# Side-chain swaps in a nanobody against a UPF0147 protein

The target is the UPF0147 protein ENI52_05330 from Thermoplasmata.

Target sequence: MKDEDLKKVFKMLDELSNDISVPRNIRRKAEEAKNILTGKEEPIDVRIASIISMFEELLSDPNIPTHGRTAIYYIISSLDSLTTS

Starting nanobody, numbered sequentially like the target: QVQLQESGGGLVQAGGSLRLSCAVSGSSFSNSLFGWYRQAPGKQREFVASILARRLRRYRDSVKGRFTISRDNAKNTVYLQMNSLKPEDTAVYYCNAQVFTYDGGFRSSQYWGQGTQVTVSS

Co-folded model of the target and the binder:
């Protein structure tokens, strides 16, 4: 059910973390998110919530380049859709 | 093709309440940032509220504490609950969707409704 969806989100995070056209702090948060997503000590719902919170904080910057902001929105919405609530 | 249809506008006394609805048809309700904007005569359209996912909400400062944006995923509908209305809130209210896709890259498209009139009398 969710393994294919998680693989899609991992690929999005990987692409964002390697996109030199976005600021370094965004790339670094994407890399941290990949590590959280593949971690095994927390339930998946906790890991998803942590990543969403990290990316919400990035949205507080009004000057994020448009394609970076689009990526953050989509990653948040994709992760939220996996929580079934 | 996404379409947005607002409803729920009308005439209300100052201090009153209204609930606006935005029915969303077409694809990808879950992958969208939804917003409400308003435009009074002779003024530029201004941001009112937005919701991303089921819980990430933003508001214009002048409406915080009075307006609440929400969404019902089962009905594909976005709402704006407006309480403690003031004459300054008089405007045409527009629903907006920024729909995200991921196909060879991160993309978005923006859609607008036709608007619904809100008039707050003193």

Every structure and binding effect described here is predicted by computation, not measured.

## 1. L56G

In the starting nanobody, which is the first baseline, Leu56 of CDR2 rests against the target's Glu56 and Ile76. Replacing it with glycine is expected to hurt binding. Gly56 only grazes Glu56, although the binder's Arg54 gains a hydrogen bond to target Ser85. Lost nonpolar surface is the likely cost, perhaps along with a floppier loop.

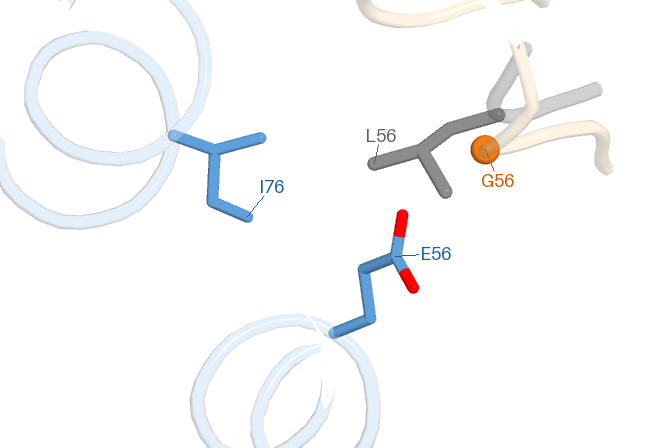
L56G near target Glu56 and Ile76, with the old side chain in gray, the new residue in orange and target residues in blue. The close-ups each come from a single predicted structure, whose polar contacts are dashed; the text counts only contacts that most of the models share.

## 2. T101S

Thr101 in the binder's CDR3 just brushes the target's Tyr74. The calculation is indifferent to serine here, and the baseline stands. Ser101 keeps the faint contact, while binder Phe106 also reaches target Glu15. The threonine methyl group appears to contribute little.

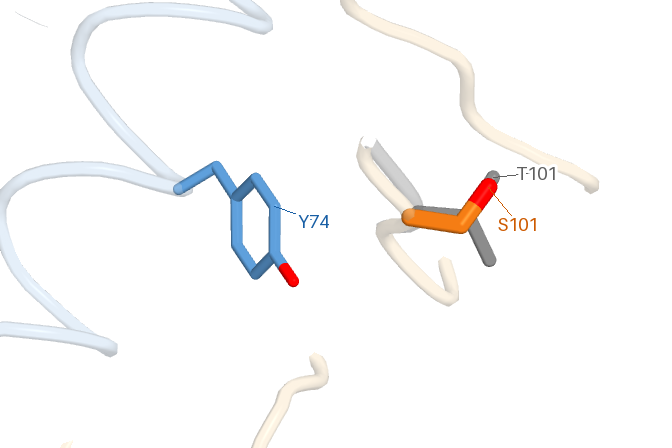
T101S beside target Tyr74.

## 3. N31H

The binder's Asn31, in CDR1, lies against target Tyr74. Histidine is favored by the calculation, and this mutant becomes the baseline. His31 retains Tyr74 and extends to the target's Ser77 and Ser78. Its flat, polar ring probably suits a stretch of helix that offers both an aromatic ring and hydroxyl groups.

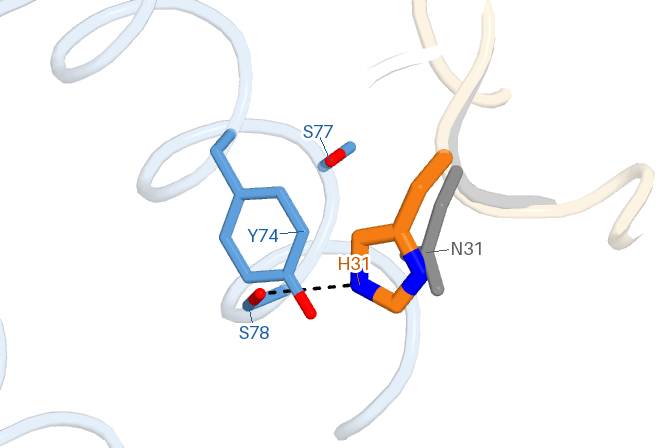
N31H with target Tyr74, Ser77 and Ser78.

## 4. L33A

Leu33, also in CDR1, leans on the target's Tyr73. Shortening it to alanine is expected to hurt, so leucine stays. Ala33 has no lasting contact with the target, and binder Arg54 trades a hydrogen bond to the backbone of target Thr83 for contact with Thr84. A methyl group is probably too short to cover the tyrosine ring.

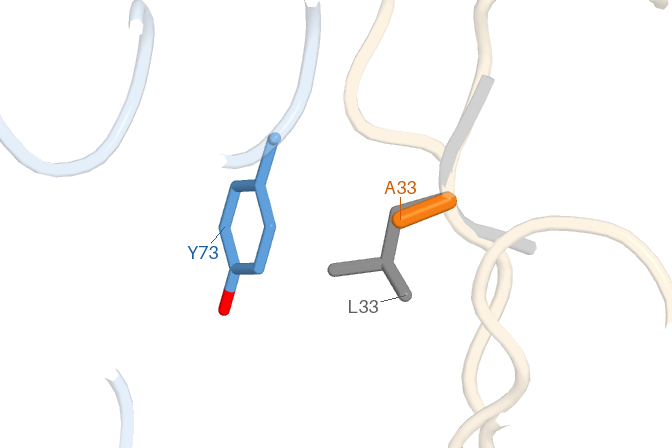
L33A beside target Tyr73.

## 5. S30H

Ser30 of CDR1 makes glancing contact with target Ser77. A histidine in its place is expected to make little difference and is not kept. His30 settles against the target's Ser81, but touching this small polar residue apparently brings no net benefit.

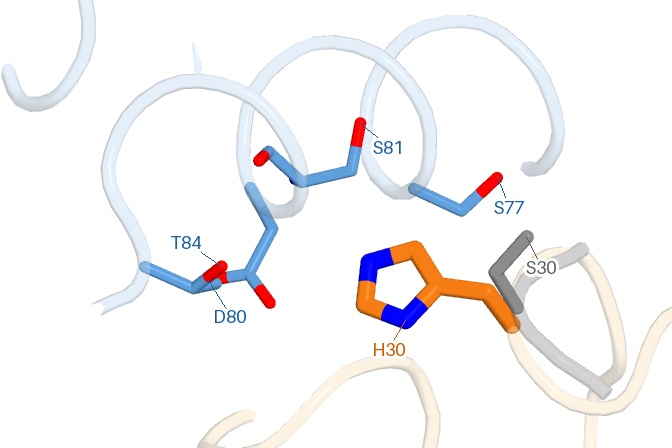
S30H with target Ser77, Asp80, Ser81 and Thr84.

## 6. F106K

Phe106 in CDR3 nestles among the target's Met12, Ala71, Tyr74 and Ile75, a largely hydrophobic patch. With lysine, predicted binding is about the same, and the baseline keeps phenylalanine. Lys106 forms a salt bridge with target Glu15 and lies along His67, Thr70 and Ala71. The new charge pair may compensate for the lost aromatic packing.

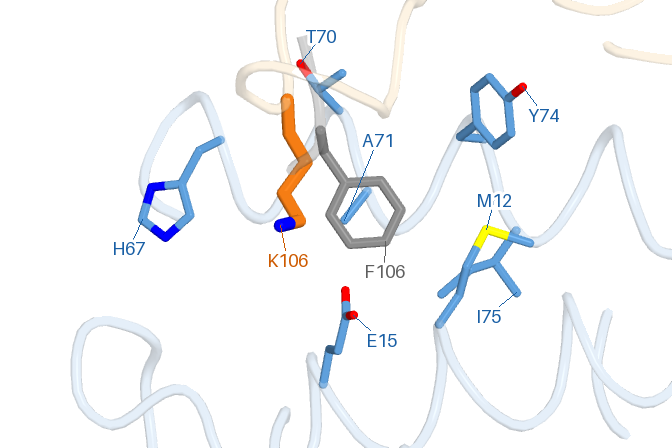
F106K with target Met12, Glu15, His67, Thr70, Ala71, Tyr74 and Ile75.

## 7. S30T

This swap puts threonine in place of the binder's Ser30, which skims target Ser77. It is expected to help, and Thr30 joins His31 in the baseline. The new residue touches the target's Ser77 and Ser81 only lightly, so contacts do not explain the gain. Threonine's branched side chain might steady CDR1 in a way that serine and histidine do not.

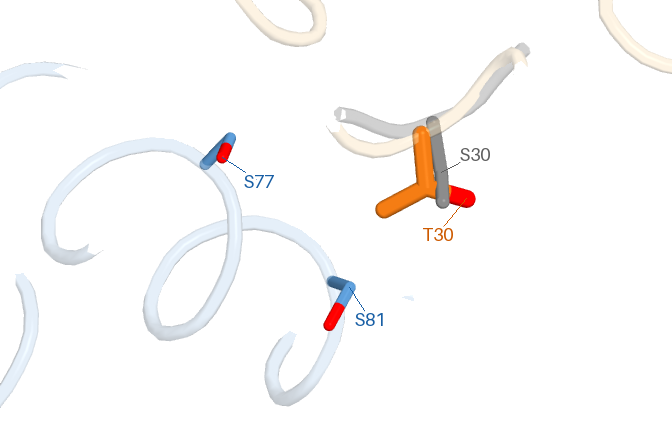
S30T near target Ser77 and Ser81.

## 8. A53I

Ala53 in CDR2 sits against the target's Asp80. The calculation favors isoleucine, which is carried forward. Ile53 keeps Asp80 and adds target Ile76, and its neighbors in the loop rearrange. Binder Arg54 loses its contacts with Asp80, including a salt bridge and a backbone hydrogen bond. Binder Arg55 now lies against target Ile52, hydrogen-bonds to Ser53 and forms a salt bridge with Glu56. The hydrophobic contact with Ile76 is a plausible source of the gain, though the rearrangement may contribute.

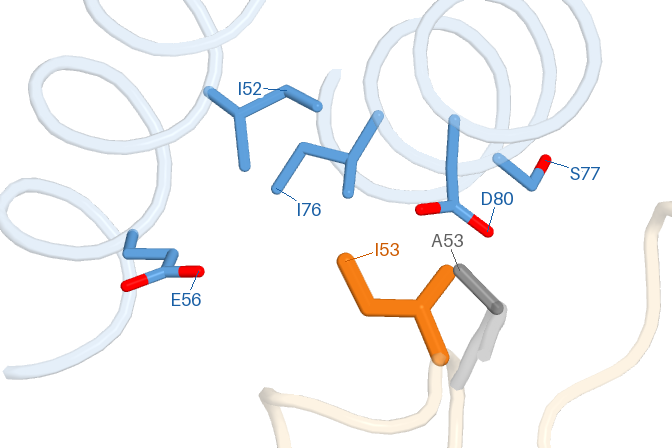
A53I with target Ile52, Glu56, Ile76, Ser77 and Asp80.

## 9. S28D

The binder's Ser28, in CDR1, has no persistent contact with the target. Aspartate is neither favored nor disfavored, leaving the baseline as it is. Asp28 also stays clear of the target, while binder His31 shifts its hydrogen bond from target Ser77 to Ser78. The added charge seems too remote to matter.

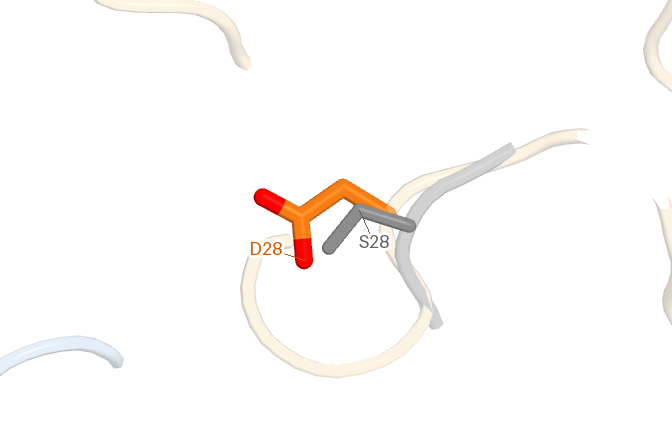
S28D, with no target residue close enough to be drawn.

## 10. F106D

Here aspartate replaces the binder's Phe106, which in the present baseline contacts target Met12, Thr70, Ala71, Tyr74 and Ile75. The swap is expected to hurt badly and is dropped. Asp106 meets only His67 and Thr70, and binder Phe100 loses its contact with target Tyr74. Aspartate probably fails because it leaves the hydrophobic patch uncovered and, unlike lysine, cannot pair with Glu15.

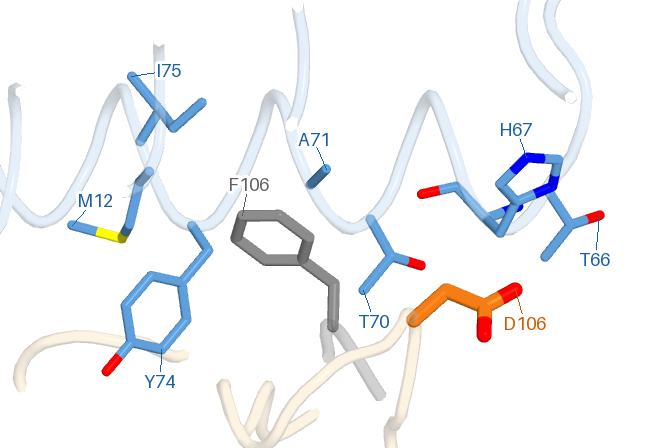
F106D with target Met12, Thr66, His67, Thr70, Ala71, Tyr74 and Ile75.

## 11. F106S

Serine now takes the place of binder Phe106 on the same target patch around Met12, Tyr74 and Ile75. The calculation disfavors this mutant, though less severely than the aspartate version, and phenylalanine remains. Ser106 hydrogen-bonds to the backbone of target His67 and touches Thr70 and Ala71. That bond seems poor compensation for the surface the ring covered.

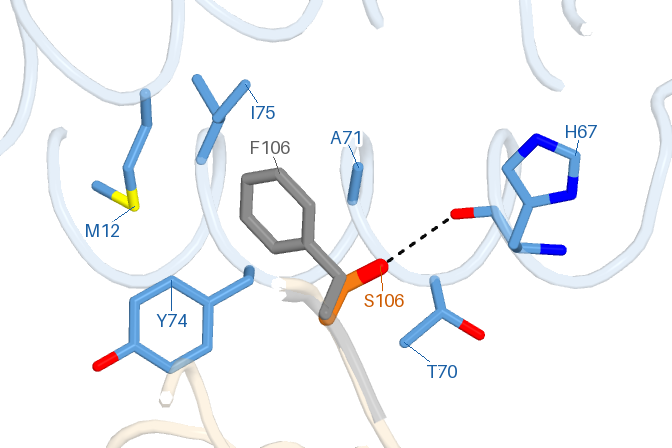
F106S with target Met12, His67, Thr70, Ala71, Tyr74 and Ile75.

## 12. I53L

The binder's Ile53, which contacts target Ile76 and Asp80, is exchanged for its isomer leucine. This is strongly disfavored by the calculation, so Ile53 is retained. Leu53 meets Ser77 and Asp80 but misses Ile76, and binder Arg55 loses its hydrogen bond to target Ser53. Shape appears to count for more than hydrophobicity alone: isoleucine branches closer to the backbone and reaches Ile76, which neither alanine nor leucine does.

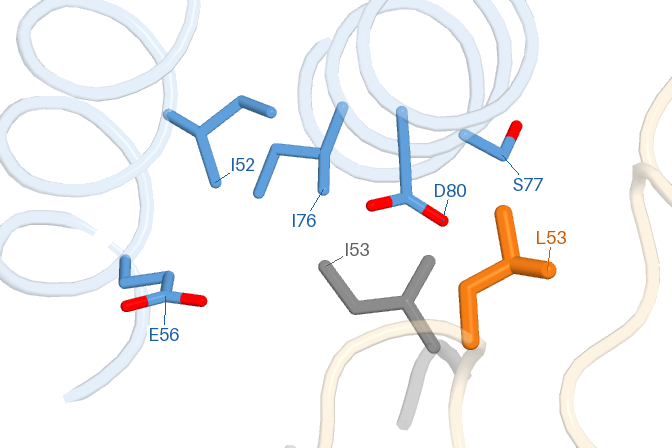
I53L with target Ile52, Glu56, Ile76, Ser77 and Asp80.

## 13. R107S

Arg107 in CDR3 has only marginal contact with target Thr70. Serine is expected neither to help nor to hurt, and it is not adopted. Ser107 grazes the same residue, suggesting that the arginine's length and charge do little at this interface.

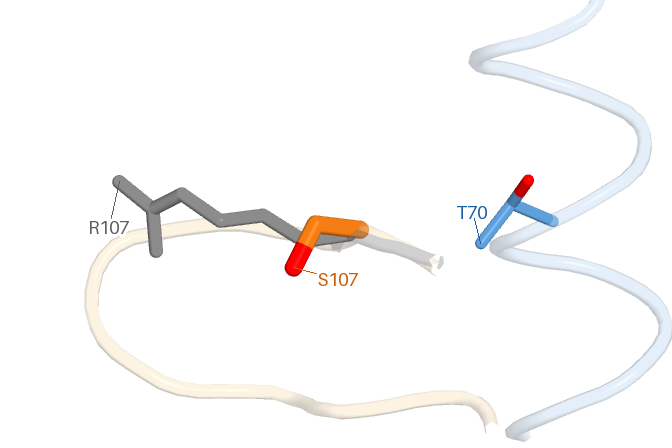
R107S near target Thr70.

## 14. R55Q

Arg55 of CDR2 touches the target's Ile52, hydrogen-bonds to Ser53 and pairs with Glu56. Changing it to glutamine leaves predicted binding about level, and the baseline is unchanged. Gln55 merely skims target Ile52, Glu56 and Asp80. The arginine's polar bonds may be worth little because water competes for the same groups. This also suggests that they were not the main benefit of A53I.

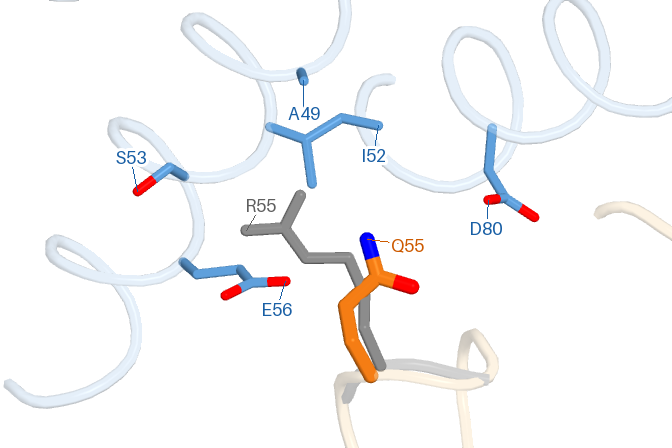
R55Q with target Ala49, Ile52, Ser53, Glu56 and Asp80.

## 15. F106I

Isoleucine is substituted for binder Phe106, whose ring spans target Met12, Thr70, Ala71, Tyr74 and Ile75. The swap is expected to hurt greatly and is set aside. Ile106 keeps Thr70, Ala71 and Tyr74 but loses Met12 and Ile75, while binder His31 no longer rests against target Ser77. Isoleucine seems too short to span the patch, and it lacks lysine's compensating salt bridge. The contacts do not explain why it fares worse than serine.

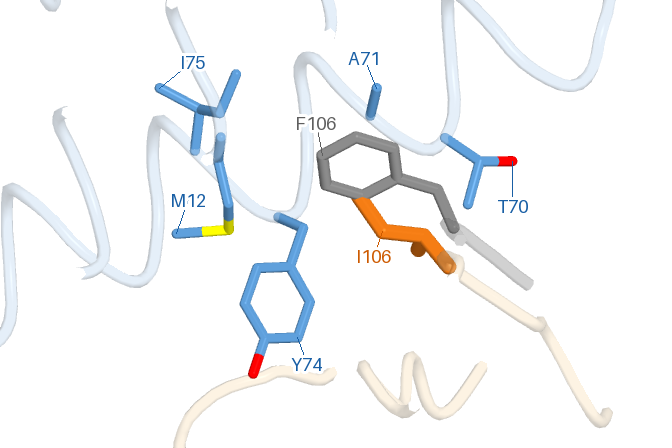
F106I with target Met12, Thr70, Ala71, Tyr74 and Ile75.

## 16. Y102L

Tyr102 in CDR3 lies against the target's Met12, Glu15 and Tyr74 and hydrogen-bonds to Glu15. Leucine is disfavored by the calculation, so tyrosine stays. Leu102 holds Met12 and Tyr74 but loses Glu15, and binder Phe106 moves from target Met12 toward His67. Tyrosine probably fits because it combines a ring for the nonpolar surface with a hydroxyl for the carboxylate.

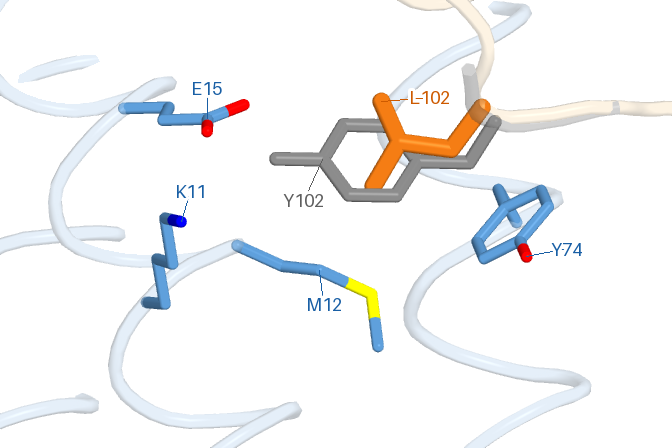
Y102L with target Lys11, Met12, Glu15 and Tyr74.

## The final design and what the target wants

The best design overall is S30T/N31H/A53I. The calculation favors it by a wide margin over the starting nanobody and models its interface with confidence.

Final sequence: QVQLQESGGGLVQAGGSLRLSCAVSGSSFTHSLFGWYRQAPGKQREFVASILIRRLRRYRDSVKGRFTISRDNAKNTVYLQMNSLKPEDTAVYYCNAQVFTYDGGFRSSQYWGQGTQVTVSS

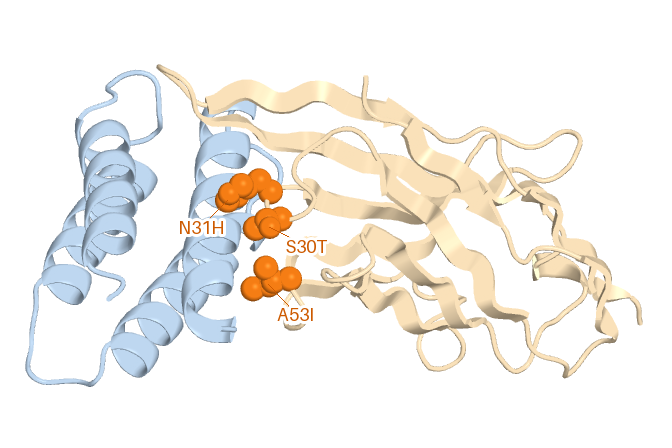
The whole final complex, with the target in pale blue, the binder in pale orange and the side chains that differ from the start as orange spheres.

The predictions favor a binder that covers the helical face bearing target Tyr73, Tyr74 and Ile76, together with neighboring Met12. In CDR3, they favor aromatic rings: Phe106 across target Met12, Tyr74 and Ile75, and Tyr102 with its hydroxyl bonded to target Glu15. Binder Phe100 also covers the target's tyrosines, and binder Leu52 meets Tyr73 and Ile76, but neither was varied.

In CDR1, the preferred residues are leucine at 33 against target Tyr73, histidine at 31 beside Tyr74, Ser77 and Ser78, and, for less clear reasons, threonine at 30. In CDR2, the predictions favor isoleucine at 53 to reach target Ile76, and leucine over glycine at 56. Binder positions 28, 55, 101 and 107 tolerate the polar swaps tried.

The calculation argues against trimming the leucines at 33 and 56, removing the ring and hydroxyl at 102, or putting serine at 106. The largest predicted penalties come from leucine at 53 and from aspartate or isoleucine at 106, where only lysine, paired with target Glu15, matches phenylalanine.